The target was a thioredoxin family protein from Betaproteobacteria.

Target sequence: MTINKIAQGLHRLLLASLLVLGLAQAALAEPARAYTDAAFKAAMAEGKAVLVEVHADWCPACKKQAPLLDALSQEAPYTTIVRFRVDFDQPGTALKTLKVNSQASLLLFKGNKEIARSAFDLDPRSIRTMLAKAG

Starting nanobody, numbered sequentially along the chain: QVQLVESGGGLVQAGDSLRLSCAASGRTDTLSAMGWFRQAPGKERERVASINLLNGDIDYADSVKGRFTISRDNAKRTLYLQMNTLKPEDTAVYYCAAIVLRSRSYWGQGTQVTVSS

A model of the two together, with the target as the first chain:
Amino acid sequence: MTINKIAQGLHRLLLASLLVLGLAQAALAEPARAYTDAAFKAAMAEGKAVLVEVHADWCPACKKQAPLLDALSQEAPYTTIVRFRVDFDQPGTALKTLKVNSQASLLLFKGNKEIARSAFDLDPRSIRTMLAKAG
Amino acid sequence: QVQLVESGGGLVQAGDSLRLSCAASGRTDTLSAMGWFRQAPGKERERVASINLLNGDIDYADSVKGRFTISRDNAKRTLYLQMNTLKPEDTAVYYCAAIVLRSRSYWGQGTQVTVSS
């Protein structure tokens, strides 16, 4: 009786501590924001890591890629990457500014420069390797 | 390379119907999506309807749901847009577009649709 009550109390304390630590460590990854030249340049000037995702809603590769990016962005070293989404169908000046000519492109920036890009990458391991370059 | 040629545009009255065609040629074996876009004067180009060729999903802009129907023929080299109950606000250049797997989008030259009141 006494040993079981102590073990149950320790188990509940450990579970409660893990939940608190998990909540404290669950930094909220911001969803991708609509790309504008101004917001992009501001994030770059602040020295942040920036991911630009070139997306079209009718593009099958883009629809497969988006949930992969969402899931990977929740992984701890990547939650602070600022994400922008360019609408490939209504891109404004973004495609010219970024020199991009296809949807499903990913561009990674840090330190006021582009450090990686890819097109048509649907492999979560490859995307994770790319994101790791910002860290 | 994929080449897309639209036809079937013209001048019609409000309430009329038109059927647009898009003939695809070249390396069409890896198409993953096709669609219709339009651009009215002074506006950005917008998607009207699209087909995901990998799974058959069809999507329409809210402004055309129930009035426009996208389809392909049995040979799957021609895309259609049946436009019913046309309104003056449907006036635009209509473009056929396609996505090739692991490649960029391809666009036709466009066909003018003008709907007078």

All structures and binding effects described here were predicted by computation, and none was measured.

The first step made the mutation S32D in CDR1 of the starting nanobody, where Ser32 only grazed the target's Pro60. Computed binding went down sharply. The variant could not be placed on the target with confidence, so it had no contacts to interpret. One possibility is that a carboxylate was costly to hold against the nonpolar proline ring. The starting design remained the baseline.

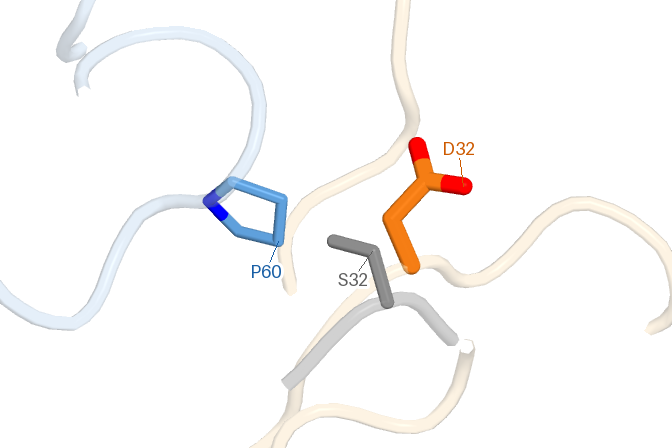
S32D near the target's Pro60, with the old side chain in gray, the new one in orange and target residues in blue, as in all the close-ups. In every panel, a dashed line is a polar contact in that particular model; the description keeps to bonds found in a majority of the models.

Next came L54R in CDR2, where the nanobody's leucine rested against the same Pro60. This was predicted to impair binding severely, and the baseline stood. Arg54 found no lasting contact with the target, and the nanobody shifted its position. A branched hydrocarbon suits the face of a proline, whereas a long, charged side chain probably did better out in water.

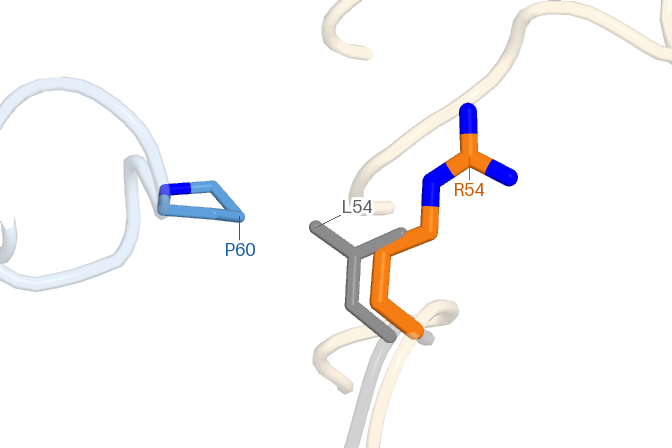
L54R and the target's Pro60.

S50T added a methyl group to a CDR2 serine that lay against the target's Trp58. The variant was a poorer predicted binder and was set aside. Thr50 still touched the tryptophan, but the nanobody's Glu44, Arg47 and Asn52 lost their packing on the target's Gln90, Trp58 and Pro60, respectively. The site seemed to have little spare room, so that even a small addition disturbed the fit nearby.

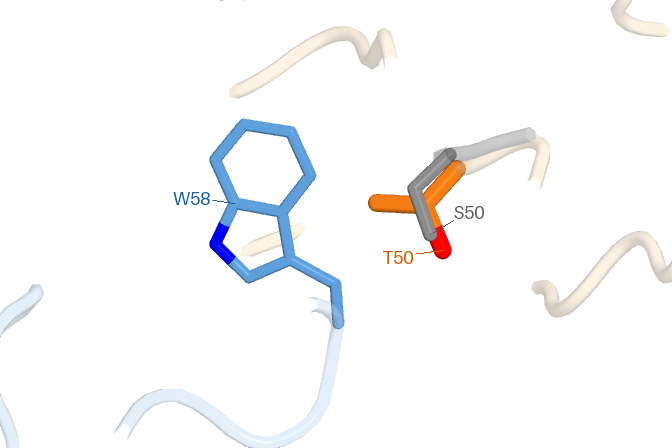
S50T beside the target's Trp58.

The following step combined S50R+I99V, changing that serine together with a CDR3 isoleucine that packed against the target's Trp58 and Cys59. The pair was predicted to be highly damaging and was dropped. No reliable model of the complex emerged. Arginine may have crowded the tryptophan, and the shorter valine may have left a gap beside it, but their effects could not be separated.

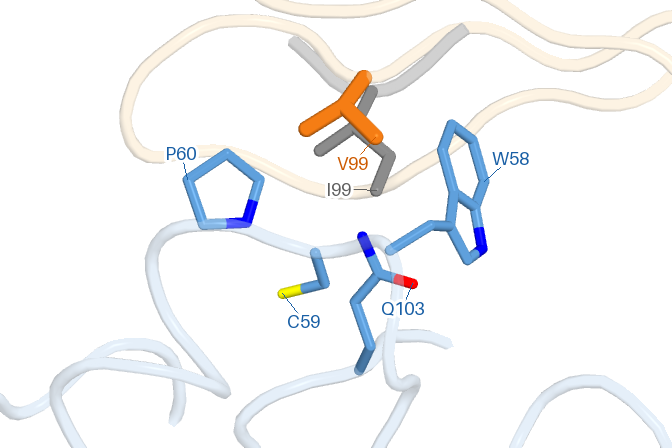
I99V with the target's Trp58, Cys59, Pro60 and Gln103.

V100D replaced a CDR3 valine that had no consistent contact with the target. It was predicted to improve binding and became part of the baseline. Asp100 made no consistent contact either, but further along the loop the nanobody's Ser103 gained packing and a backbone hydrogen bond with the target's Gln103. The benefit was therefore probably indirect: aspartate is more comfortable in water than valine and has different backbone preferences, which may have helped CDR3 settle against the target.

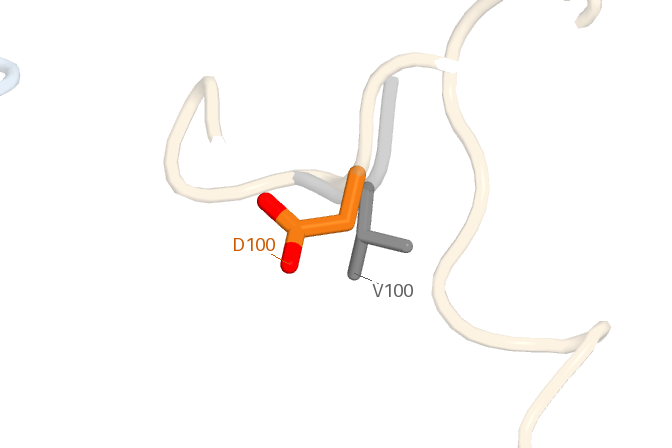
V100D, with no target residue close enough to be drawn.

On this new baseline, L101Q+S105K altered two more CDR3 positions. Leu101 had only brushed the target's Phe120, while Ser105 had hydrogen-bonded to the target's Gln103. Computed binding went down, and neither mutation was kept. Gln101 stayed at the edge of Phe120, and Lys105 packed against the target's Trp58 and Phe88 and formed a salt bridge with its Asp89. These new contacts may not have repaid the lost hydrogen bond to Gln103, although the mutation at 101 could also have contributed.

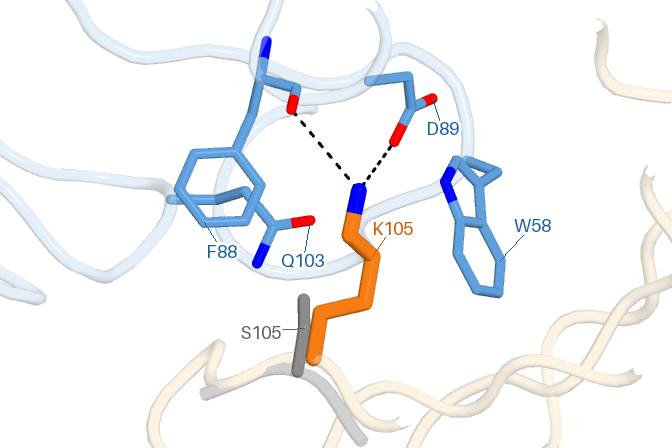
S105K among the target's Trp58, Phe88, Asp89 and Gln103.

G35T+R102V paired a mutation in CDR1 with one in CDR3. The nanobody's Gly35 had lightly touched the target's Trp58, and its Arg102 had skimmed the target's Ser102 and Phe120. The result was a far poorer predicted binder, which left the baseline unchanged. Its position on the target was too uncertain to reveal contacts. Threonine might have filled space that glycine left for the tryptophan, or valine might have reshaped CDR3, and neither was tested alone.

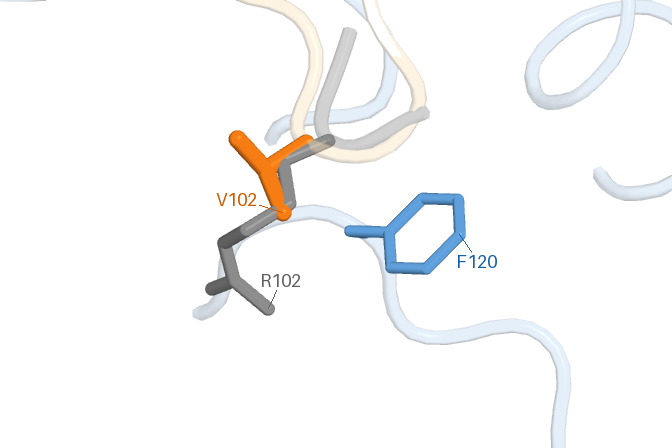
R102V near the target's Phe120, with the variant laid onto the earlier design's pose.

With S105Y, the CDR3 serine that hydrogen-bonded to the target's Gln103 was changed on its own. The mutation was predicted to be very damaging and was not carried forward. Yet Tyr105 looked well connected, forming hydrogen bonds with the target's Trp58 and Asp89 and packing on its Trp58, Phe88 and Gln103. Like lysine, it brought in bulk and gave up the hydrogen bond to Gln103. That bond, or the close fit a small residue allowed, apparently mattered more than the added contacts.

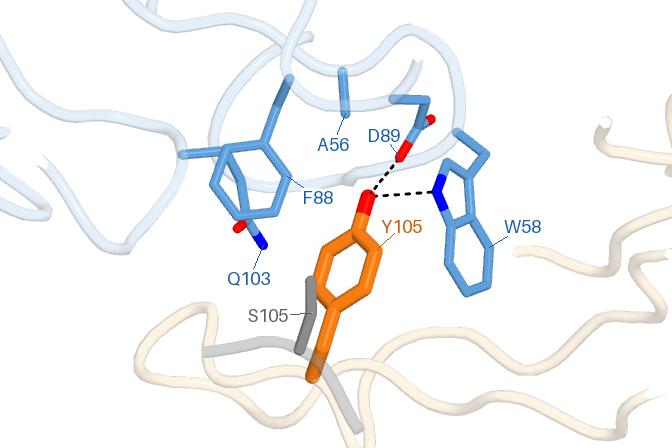
S105Y with the target's Ala56, Trp58, Phe88, Asp89 and Gln103.

R104Q removed the charge from a CDR3 arginine that made only glancing contact with the target's Ser102 and Gln103. It was predicted to be tolerated, with binding about the same, so the baseline kept its arginine. Gln104 touched the same residues just as lightly, suggesting that the positive charge contributed little at this peripheral position.

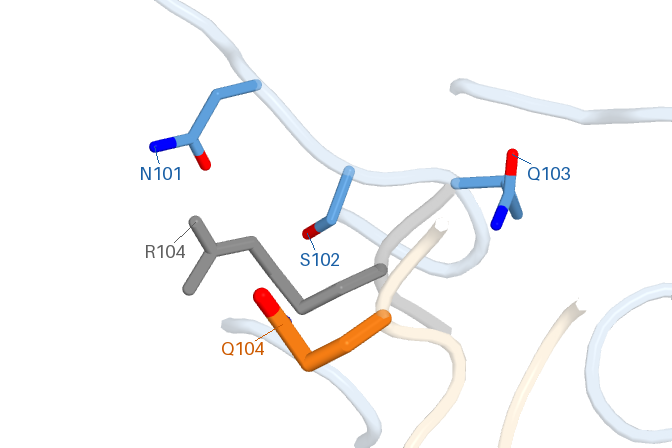
R104Q next to the target's Asn101, Ser102 and Gln103.

The neighboring CDR3 residue was then changed by S103R. The nanobody's Ser103 had packed against the target's Gln103 and formed hydrogen bonds to it, including one between the two backbones. Computed binding fell steeply, and the mutation was discarded. The model gave no dependable arrangement for the complex. Where the main chains approached so closely, arginine was plausibly too long to fit without pushing them apart.

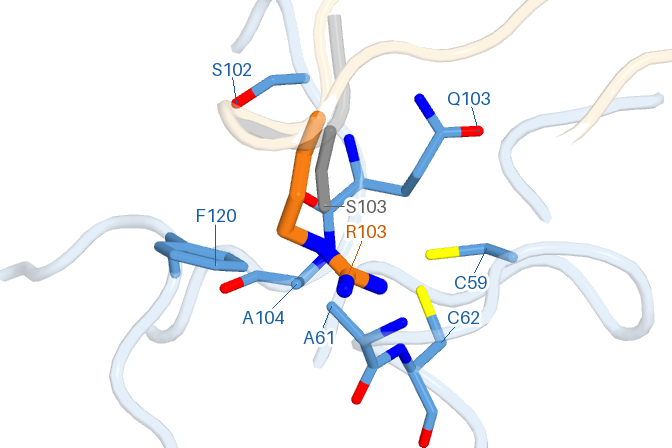
S103R near the target's Cys59, Ala61, Cys62, Ser102, Gln103, Ala104 and Phe120, with the variant laid onto the earlier design's pose.

I99S put a small polar residue in place of the CDR3 isoleucine that lay against the target's Trp58 and Cys59. This was predicted to impair binding greatly, and the baseline kept Ile99. Again no binding mode could be assigned with confidence. Because this mutation was made alone, it showed that the predictions depended on the isoleucine, most likely for the nonpolar surface it presented to the tryptophan and cysteine.

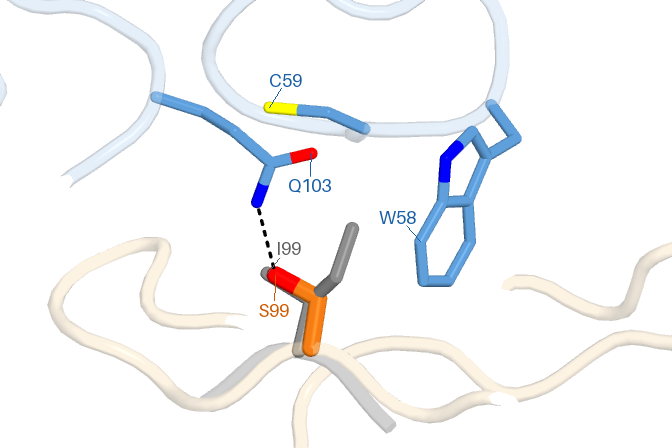
I99S with the target's Trp58, Cys59 and Gln103.

S50Y tried an aromatic ring in place of the CDR2 serine touching the target's Trp58. It made a poorer predicted binder and was not retained. Tyr50 still packed on the tryptophan, and the nanobody's Arg47 gained salt bridges with the target's Asp57 and Asp89, while its Asn52 lost contact with Pro60. As with threonine, a larger residue at 50 seemed to disturb the surrounding fit, and the new charge pairs evidently did not compensate.

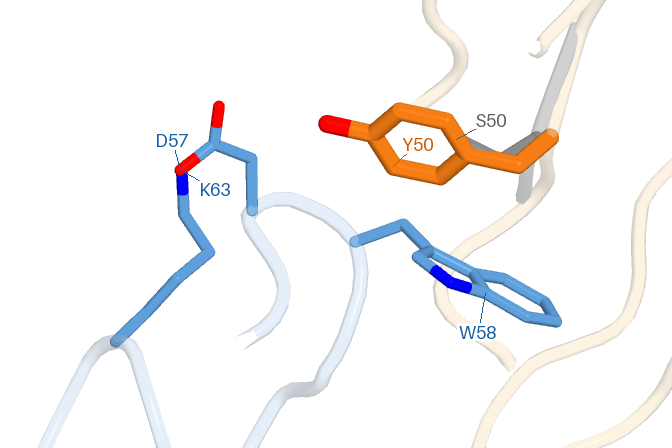
S50Y with the target's Asp57, Trp58 and Lys63.

In I99Y+R102I, both mutations fell in CDR3. Ile99 had packed on the target's Trp58 and Cys59, and Arg102 had lightly contacted its Ser102 and Phe120. Computed binding dropped a long way, so the baseline held. The complex could not be modelled convincingly. Tyrosine may have been too large for the space that isoleucine filled, but the loss of Arg102 could equally have played a part.

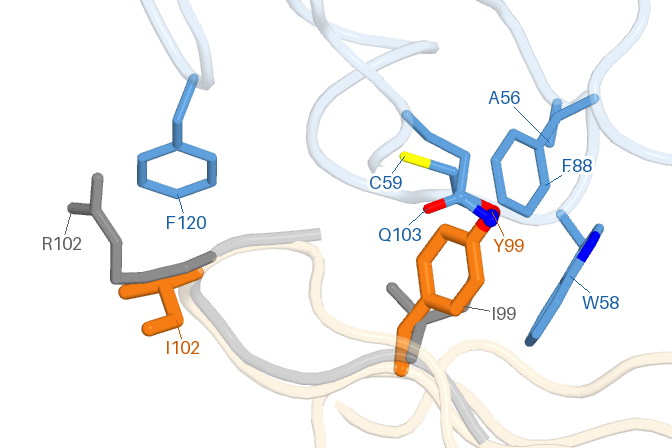
I99Y+R102I with the target's Ala56, Trp58, Cys59, Phe88, Gln103 and Phe120.

S103N returned to the CDR3 serine that packed against and hydrogen-bonded to the target's Gln103. The mutation was predicted to be advantageous and joined V100D in the baseline. Asn103 formed hydrogen bonds with both the backbone and side chain of Gln103, packed against it, and also reached the target's Phe120. Its short amide, able to donate and accept hydrogen bonds, probably suited a space that arginine overfilled. The nanobody's Asn52 lost its contact with Pro60 here too, so that loss alone was unlikely to explain the outcomes at position 50.

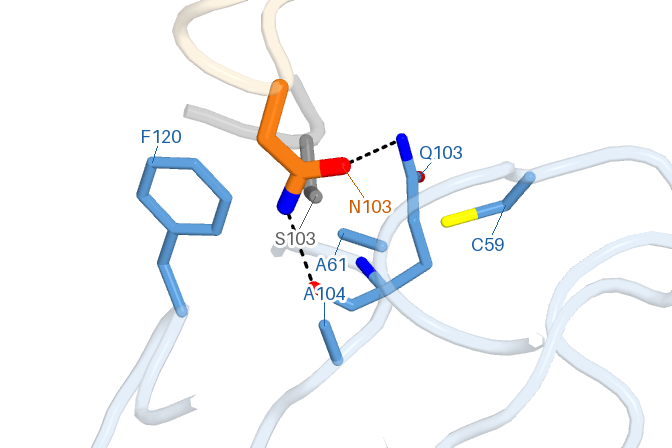
S103N with the target's Cys59, Ala61, Gln103, Ala104 and Phe120.

L101Y+S105N then revisited the CDR3 leucine at the edge of the target's Phe120 and the serine that hydrogen-bonded to its Gln103. Computed binding went up, and both mutations entered the baseline. Tyr101 still only grazed Phe120, and Asn105 preserved the hydrogen bond to Gln103 that lysine and tyrosine had lost at that position. These contacts were so similar to the old ones that they did not explain the gain, and neither mutation could be credited alone.

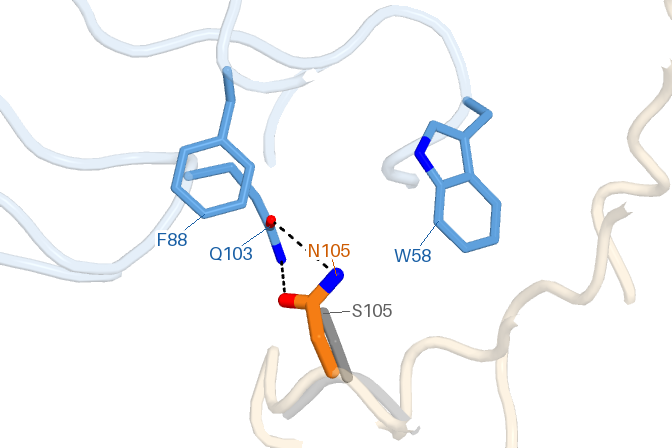
S105N with the target's Trp58, Phe88 and Gln103.

The best design overall carried V100D+L101Y+S103N+S105N, all in CDR3. It was a far better predicted binder than the starting nanobody, and its interface was modelled with confidence.

Final sequence: QVQLVESGGGLVQAGDSLRLSCAASGRTDTLSAMGWFRQAPGKERERVASINLLNGDIDYADSVKGRFTISRDNAKRTLYLQMNTLKPEDTAVYYCAAIDYRNRNYWGQGTQVTVSS

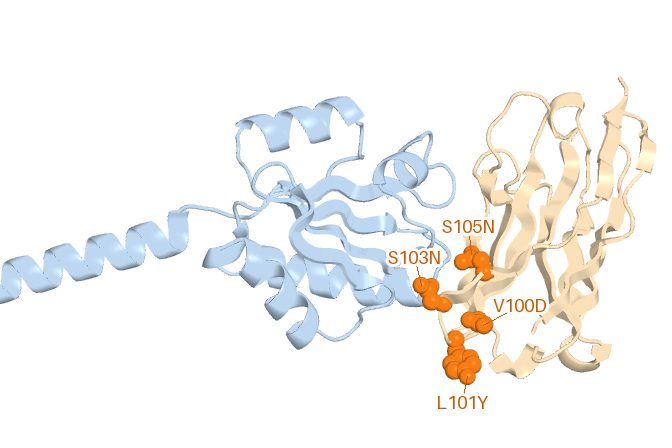
The whole final complex, with the target in pale blue, the nanobody in pale orange and the side chains that differ from the start as orange spheres.

For this target, the predictions favored a close fit around Trp58, which was contacted by the nanobody's Ala33, Phe37, Arg47, Ser50, Ala97 and Ile99. Position 99, which also touched the target's Cys59, did best with the nonpolar isoleucine, and position 50 with the small serine. The nanobody's Ser32 and Ala33 lay against the target's Pro60, and the uncharged Ser32 and Leu54 were preferred to charged replacements. The framework extended the interface, with Phe37 on the target's Asp89, Glu44 on Gln90 and Gly92, and Arg45 on Gln90, although these positions were never varied.

The other main anchor was the target's Gln103, where the predictions favored compact hydrogen-bonding residues at nanobody positions 103 and 105, with asparagine at both in the best design. Away from the direct contacts, aspartate was preferred to valine at 100, and either arginine or glutamine served at 104. The predictions argued against adding charge beside Pro60, enlarging residue 50, replacing Ile99 with a small polar residue, and placing long or bulky side chains at 103 or 105, even where they offered new contacts.